# An antibody Fv against an Enterococcus integrase SAM-like N-terminal domain-containing protein

The target was an integrase SAM-like N-terminal domain-containing protein from Enterococcus: MTGKTIKTTRRNFKTKKEAQQALAKLQVDFEQKGLQKTENETFQQVYGLWMETYETTVKEVTYMKTEIKFRKWILPKYGELRVNKVTVRIAQEITNQWAKETDQYRILHSTAKRVFEYAINLGIITTNPLSTL

The starting Fv, with each chain numbered sequentially: VH: DVQLQESGPSLVKPSQTLSLTCSVTGDFFTRPRWSWIRKFPGNRLEYMGYVTLSGSTLYNPSLKSRISITRDTSKNQYYLDLNSVTTEDTATYYCANLFTSYWGQGTLVTVSA VL: DIVLTQSPATLSVTPGNSVSLSCRASQSVDILVHWYQQKSHESPRLLIKAADYLESGIPSRFSGSGSGTDFTLSINSVETEDFGMYFCQQSYKKVSTFGGGTKLEIK

Modelled complex:
């Protein structure tokens, strides 16, 4: 029942559990909405799934700060884009727009990149269009 | 844009289960933590708990043995069940998503014989 | 439970003057205090998120500050539509708590 080291077990278990939960929820949500494939997911749909698993890996302050970054900066640019249609050029243009408005644009880029990494883990895409920086 | 609307009975007898529905118009899927909050006479607010899109829940420990929050993503609804109510459960009940600041209009539920 | 103590309980002010409302937490809540306004017969409205982030659509006369245990909501040049109840909320614990409220009323 007990006997797992919490830190080591929680990291490995959370990562595997995150992937398993995301796949199960994605399948349930698509079946409930009548969708049969995962090819049409938008950034905000993947973001929603990622945030549920992200919540268990960080402190509440960090979770809230991340939510604010997405709501203020990232979702207005990426939210309605289909993840499999985002190109390196699109990503570069968005980061360039952020750079004109905030010194924190590299943090915004790396934060958005996490959602695309999660989309890779879900099998929705194979390469991260934000990986070049 | 998201809108929330509570529905359910306005009068419940002691010892019964209070059951409420929150209907969400707009984007239900990408929002975290769908909450229930109540306001007692005298302006005291109490956070009751939340449910997530995956169905995970968190409840106020003061209500843990009596509360159940569930959701139906196909209907864009989530629900409150509060068992074994007493007159001290008389309050205005709100559904809310506090991360995005959406609140329903609230519904007064009176617990009375 | 984390107790939030709001003071004063009632604040009387003439429109045009500035006020500050206090929220004190029984233990550190980092920056995770949020401020709501509730007018009679209305739902609460979020004004300030995470101590000092002004929500979209909220007039700039509202501002927030603080971290740890002491938080302040400030209203510069109170307008007549600002009268009502003000609540602070902590979300440092996932089971959130609210303060008892401050009633802002016309002097």
């Amino acid at each position: 029942m007990t006997g797992k080291t919490i830190k080591t077990t929680r990291r490995n278990f959370k990562t595997k559990k995150e992937a398993q939960q995301a796949l199960a929820k994605l399948q349930v949500d698509f079946e409930q909405k009548g969708l049969q494939k995962t090819e049409n997911e938008t950034f905000q749909q993947v973001y929603g799934l990622w945030m549920e698993t992200y919540e268990t890996t960080v402190k509440e302050v960090t979770y809230m700060k991340t939510e604010i970054k997405f709501r203020k900066w990232i979702l207005p640019k990426y939210g309605e884009l289909r993840v499999n249609k985002v190109t390196v050029r699109i990503a570069q243009e968005i980061t360039n727009q952020w750079a004109k408005e905030t010194d924190q644009y590299r943090i915004l880029h790396s934060t958005a990149k996490r959602v695309f990494e999660y989309a890779i883990n879900l099998g929705i895409i194979t390469t991260n269009p934000l990986s070049t920086l | 844009d998201v809108q929330l609307q509570e529905s359910g009975p306005s009068l419940v007898k002691p010892s019964q289960t209070l059951s409420l529905t929150c209907s969400v118009t707009g984007d239900f899927f990408t929002r975290p933590r769908w909450s229930w909050i109540r306001k007692f006479p005298g302006n005291r607010l109490e956070y009751m708990g939340y449910v997530t899109l995956s169905g995970s829940t968190l409840y106020n420990p003061s209500l843990k043995s009596r509360i159940s929050i569930t959701r139906d993503t196909s209907k864009n609804q989530y629900y409150l069940d509060l068992n074994s109510v007493t007159t001290e459960d008389t309050a205005t009940y709100y559904c809310a998503n506090l991360f995005t600041s959406y609140w329903g209009q609230g519904t007064l539920v009176t617990v009375s014989a | 439970d984390i107790v939030l103590t709001q003071s004063p309980a009632t604040l009387s002010v003439t429109p045009g003057n500035s006020v500050s409302l206090s929220c004190r937490a029984s233990q550190s809540v980092d920056i995770l205090v949020h401020w709501y306004q509730q007018k009679s017969h209305e739902s609460p409205r979020l004004l300030i998120k995470a101590a000092d982030y002004l929500e979209s659509g909220i007039p700039s006369r509202f501002s927030g500050s603080g971290s740890g245990t002491d938080f302040t909501l400030s209203i510069n040049s109170v307008e007549t539509e600002d009268f009502g109840m003000y609540f602070c909320q902590q979300s440092y614990k996932k089971v959130s708590t609210f303060g008892g409220g401050t009633k802002l009323e016309i002097k």

Every structure here was computed, and every verdict on binding was a prediction drawn from those structures, not a measurement.

1. The first mutant combined H:Y50R and L:D30P, where H: and L: mark the binder's heavy and light chains and bare residue names belong to the target. H:Y50, in CDR-H2, had hydrogen-bonded to E55, and L:D30, in CDR-L1, had rested against V61. A note on this pair: predicted binding stayed about where it was, so the starting design remained the incumbent. Both new residues only grazed those partners, and L:K94 lost its salt bridge to E55. Apparently neither original contact was essential.

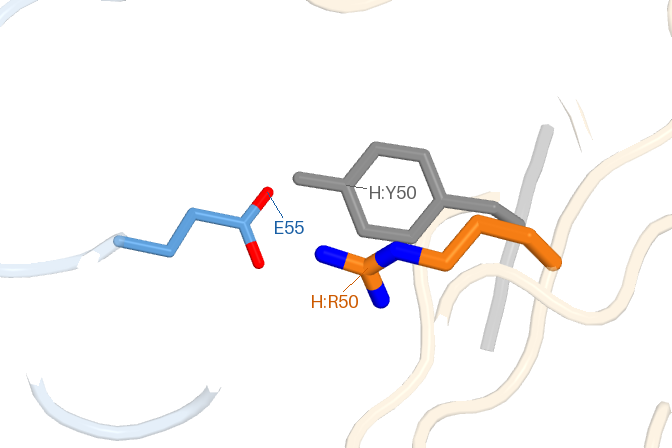
H:Y50R beside target E55, with the old side chain in gray, the new one in orange and the target in blue. Only one of the repeated predictions is pictured each time, with dashes for its possible hydrogen bonds; some don't hold up in repeat predictions, and the text doesn't count them.

2. Next came H:T30I in CDR-H1 and H:T52K in CDR-H2. H:T30 had lain against Q44, while H:T52 had only brushed E52. For this mutant, predicted binding was steady, and the incumbent stayed. The isoleucine reached Y47 as well as Q44, and the lysine lay along E52 and formed a salt bridge with E55. However, H:Y50 lost its hydrogen bond to E55, so the lysine may simply have replaced one partner of that glutamate with another.

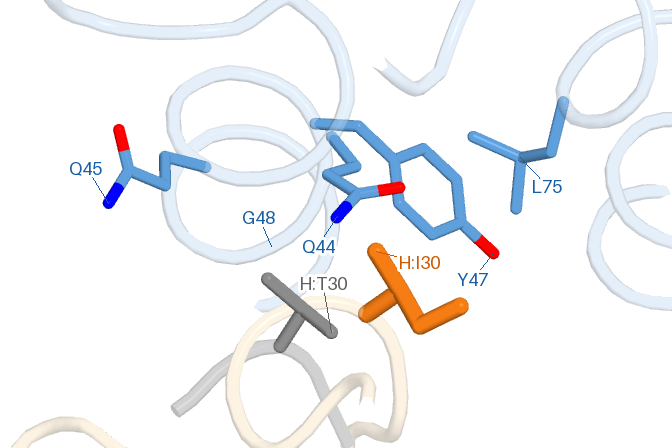
H:T30I among target Q44, Q45, Y47, G48 and L75.

3. This mutant paired H:S54D in CDR-H2 with L:S91K in CDR-L3. H:S54 had hydrogen-bonded to E52 through both backbone and side chain, and L:S91 had lightly touched E60 and M64. The pair was predicted to be unfavorable for binding and was dropped. The binder shifted, the lysine settled against M64, and the aspartate sat near E52 without the serine's hydrogen bonds. Exchanging those bonds for repulsion between acids was a plausible cost, though the lysine could have shared the blame.

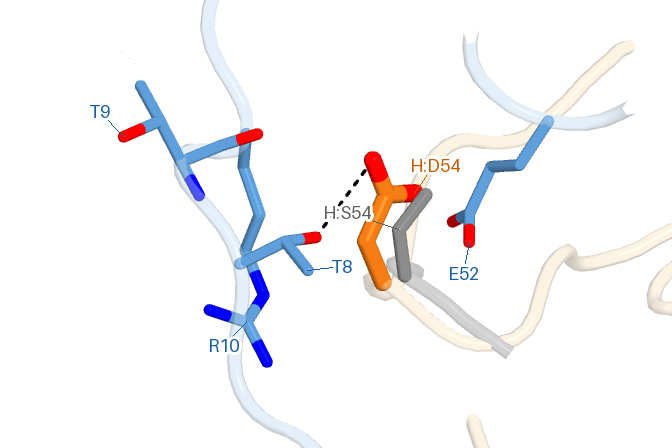
H:S54D with target T8, T9, R10 and E52, the old binder overlaid on the new pose.

4. The edits here were H:R33P and L:S91Y. H:R33, in CDR-H1, had formed salt bridges with E55 and E60 and leaned on Y63, while L:S91 had skimmed E60 and M64. The predicted interaction with the target suffered badly, and the incumbent stayed. No reliable binding arrangement emerged. Proline could not have supplied the arginine's charge or reach, and tyrosine may have been too large for the serine's place, but the two effects could not be separated.

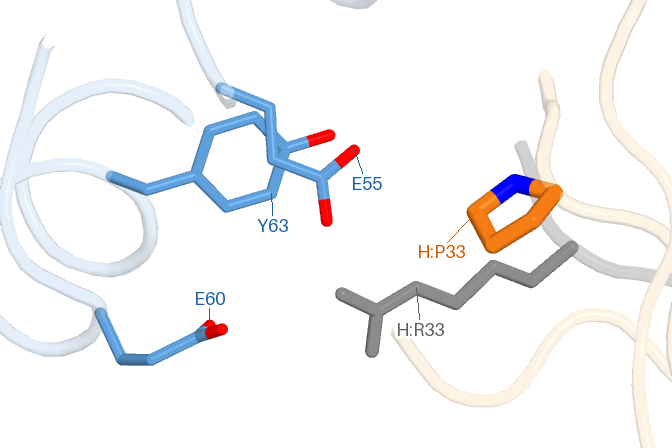
H:R33P with target E55, E60 and Y63.

5. L:H34I changed a CDR-L1 histidine that had made only slight contact with M64. On this edit, the prediction was that binding stayed put, and it was not kept. The isoleucine found no consistent partner on the target. The binder moved, bringing L:I31 against K65 and taking L:K49 away from M64. This position probably contributed little directly.

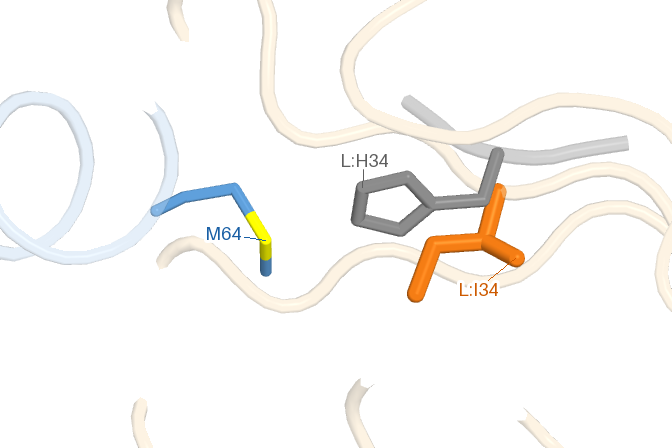
L:H34I near target M64.

6. H:S54E was tried with the framework edit L:K49R. H:S54 had hydrogen-bonded to E52, while L:K49 had lain against M64 and I68 and formed a salt bridge with E67, close to the like-charged R71. For this combination, computed binding was about level, leaving the incumbent in place. The glutamate kept the backbone hydrogen bond despite sitting near the charge of E52. The arginine gave up the bridge to E67 and lay against R71. An acid at heavy position 54 was therefore tolerable here, perhaps because the backbone bond survived, as it had not with aspartate.

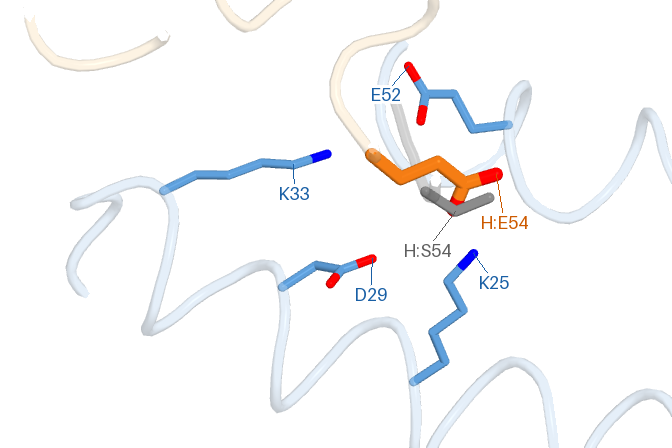
H:S54E with target K25, D29, K33 and E52.

7. The next mutant carried H:F99S in CDR-H3 and L:A50F in CDR-L2. H:F99 had nestled against Y63, M64 and E67, all on one target helix, and L:A50 had just reached M64 and I68. Together the edits were strongly unfavorable for predicted binding and were discarded. The complex could not be modelled with confidence. Serine may have left a nonpolar patch uncovered, phenylalanine may have crowded the same helix, or both.

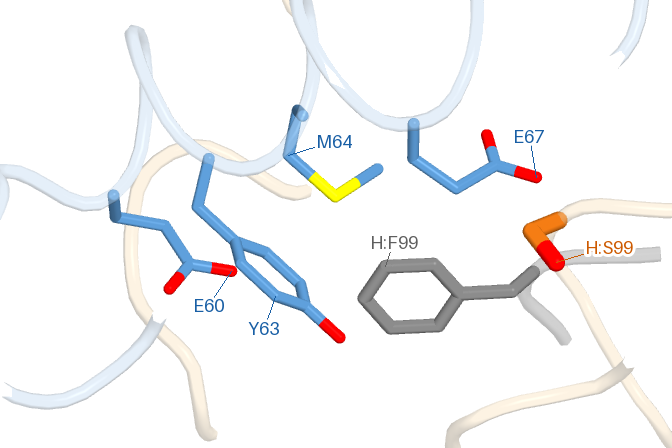
H:F99S with target E60, Y63, M64 and E67.

8. L:S91N, on its own, replaced the serine at the fringe of E60 and M64. The modelled interaction was essentially unaffected, and the incumbent held. Asparagine touched the same residues just as lightly, while the binder shifted and lost the contacts of H:F99 with Y63 and L:K49 with M64. A somewhat larger polar group seemed to fit without adding anything useful.

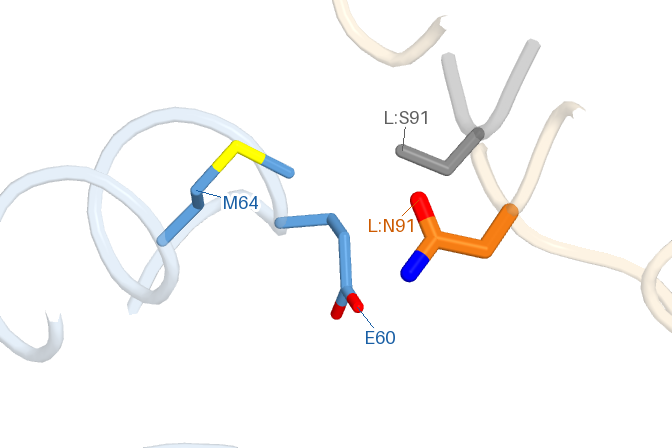
L:S91N beside target E60 and M64.

9. L:D30R, also alone, reversed the charge of the CDR-L1 residue that had rested on V61. The note on this edit was that predicted binding went down, so it was set aside. There was no trustworthy pose to inspect. Since proline had been tolerated in the first mutant, losing the aspartate seemed an insufficient explanation. More likely, a long, positive side chain was ill-suited to a surface bearing K59 and K65.

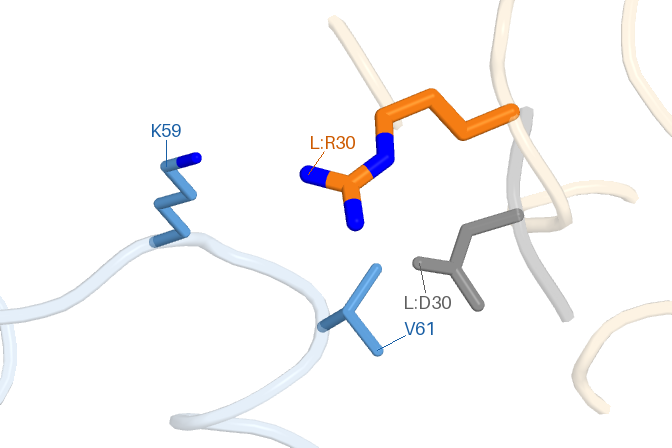
L:D30R with target K59 and V61.

10. H:Y50V was combined with L:L32G. H:Y50 had hydrogen-bonded to E55, and L:L32, in CDR-L1, had covered E60, V61 and M64. For this mutant, predicted binding was lower, and the incumbent stayed. Valine made no lasting target contact, and glycine scarcely reached V61 and M64. The tyrosine's hydrogen bond had been lost before without penalty, which cast suspicion on the missing leucine, although the loss of bulk at heavy position 50 could also have mattered.

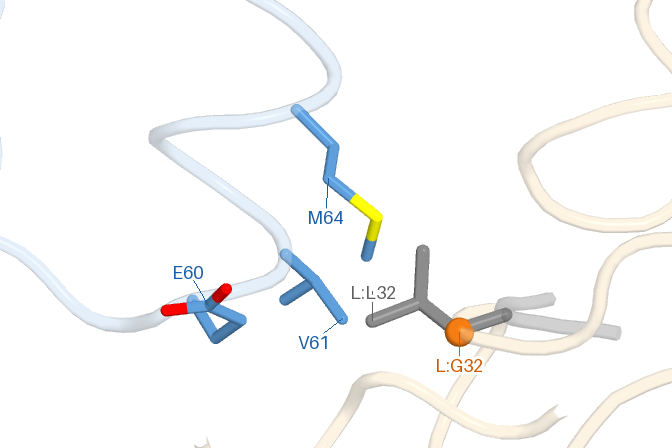
L:L32G with target E60, V61 and M64.

11. L:S91T added a methyl group to the serine that had grazed E60 and M64. The edit was predicted to be favorable for binding, and this mutant became the incumbent. Threonine fitted against M64. Elsewhere, L:D30 gained a salt bridge to K65 and L:K94 met E60, while L:L32, L:K49 and L:Y53 left E60, M64 and I68, respectively. Similar rearrangements had accompanied mutants 3 and 6 without benefit, so the likelier explanation was the threonine itself. It offered the methionine a compact nonpolar surface, without lysine's charge, asparagine's amide or tyrosine's bulk.

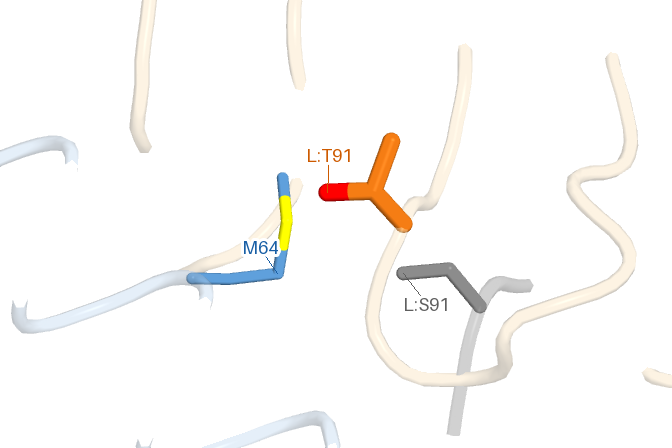
L:S91T beside target M64.

12. On that background, H:F29Y added a hydroxyl to a CDR-H1 ring that now only skimmed Q32, K33 and G48. The predicted interaction was largely unchanged, and the edit was not carried forward. In a shifted pose, tyrosine lay against L26 and F30 and hydrogen-bonded to K33. Meanwhile H:Y50 lost its bond to E55, and L:D30 its bridge to K65. The gains and losses may have cancelled.

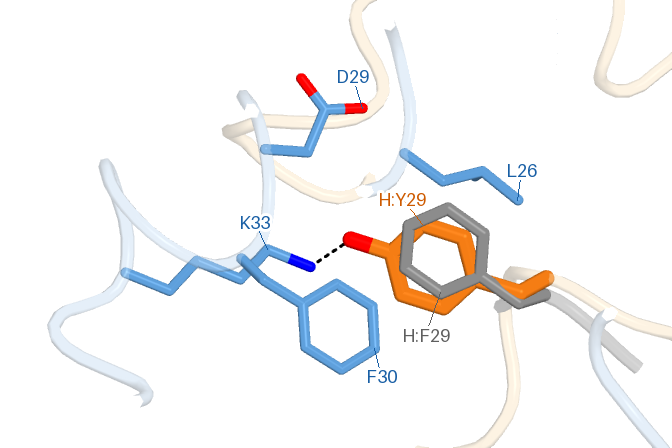
H:F29Y with target L26, D29, F30 and K33, the old binder overlaid on the new pose.

13. H:T52S was paired with L:E55Y in CDR-L2. In the incumbent, H:T52 had hydrogen-bonded to E52, and L:E55 had formed a salt bridge with the target's R71. On this pair, the prediction was that binding went up, and both edits joined L:S91T in a new incumbent. Serine kept the hydrogen bond, and tyrosine lay against R71. An aromatic ring can suit arginine's flat, charged end, and an exposed salt bridge is often worth little. That could explain the gain, but neither edit was tested alone.

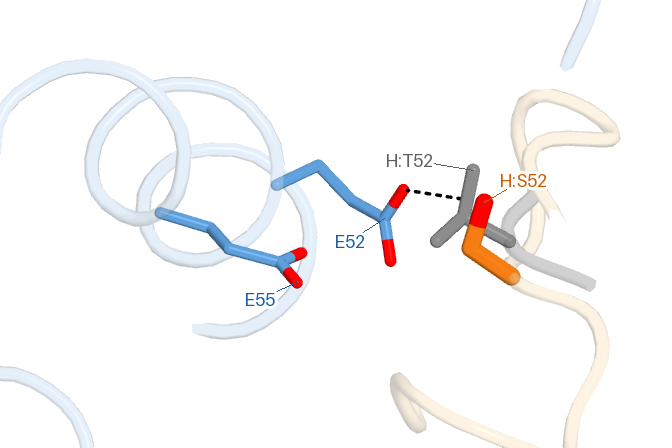
H:T52S with target E52 and E55.

14. This mutant combined H:F29I and H:F99L. In the incumbent, H:F29 had only brushed L49, whereas H:F99 had pressed against Y63, M64 and E67 and made a backbone hydrogen bond with the target's R71. For these edits, predicted binding was higher, and the mutant became the incumbent. Isoleucine lay against D29 and K33, and leucine kept the phenylalanine's contacts except Y63. H:T30 and H:P32 came against L49 and G48, and H:L53 gained a backbone hydrogen bond to E52. Smaller hydrophobic side chains may have let the heavy loops sit closer, though the credit could not be divided.

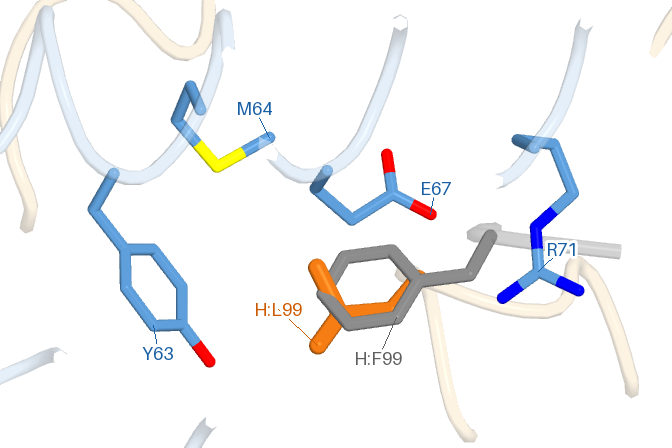
H:F99L with target Y63, M64, E67 and R71.

That last incumbent was the best design overall. It carried H:F29I, H:T52S, H:F99L, L:E55Y and L:S91T, had a confidently modelled interface, and was predicted to bind far better than the start.

Its sequence was: VH: DVQLQESGPSLVKPSQTLSLTCSVTGDFITRPRWSWIRKFPGNRLEYMGYVSLSGSTLYNPSLKSRISITRDTSKNQYYLDLNSVTTEDTATYYCANLLTSYWGQGTLVTVSA VL: DIVLTQSPATLSVTPGNSVSLSCRASQSVDILVHWYQQKSHESPRLLIKAADYLYSGIPSRFSGSGSGTDFTLSINSVETEDFGMYFCQQTYKKVSTFGGGTKLEIK

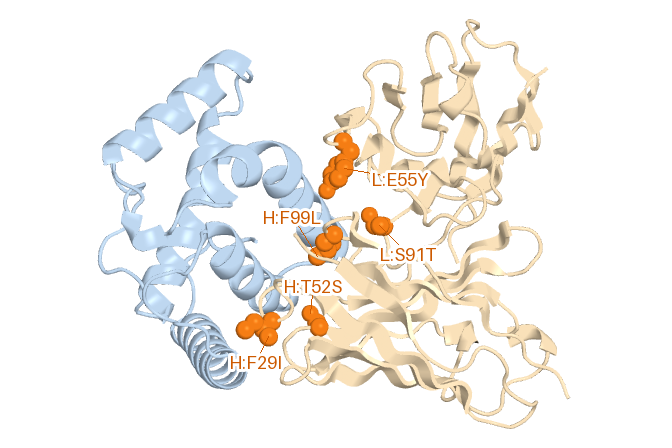
The whole final complex, with the target in pale blue, the binder in pale orange and the side chains that differ from the start as orange spheres.

Taken together, the predictions favored modestly sized, nonpolar cover for the target helix around V61, M64 and I68, supplied by L:L32, L:A50, L:T91 and H:L99. Of the edits behind that cover, only the threonine improved predicted binding in isolation. The acidic E55 and E60 were met by positive side chains, H:R33 and L:K94, and E52 by the small hydroxyls of H:S52 and H:S54 along with backbone hydrogen bonds. The favored design also placed an aromatic L:Y55 against R71, an aliphatic H:I29 against D29 and K33, and opposite charges facing K65 and E67, from L:D30 and L:K49.

The clearest thing to avoid was arginine at light position 30. With less certainty, because the edits came in pairs, the predictions also argued against removing H:R33, shrinking heavy position 99 to serine or light position 32 to glycine, putting aspartate at heavy position 54, and placing large side chains at light positions 50 or 91.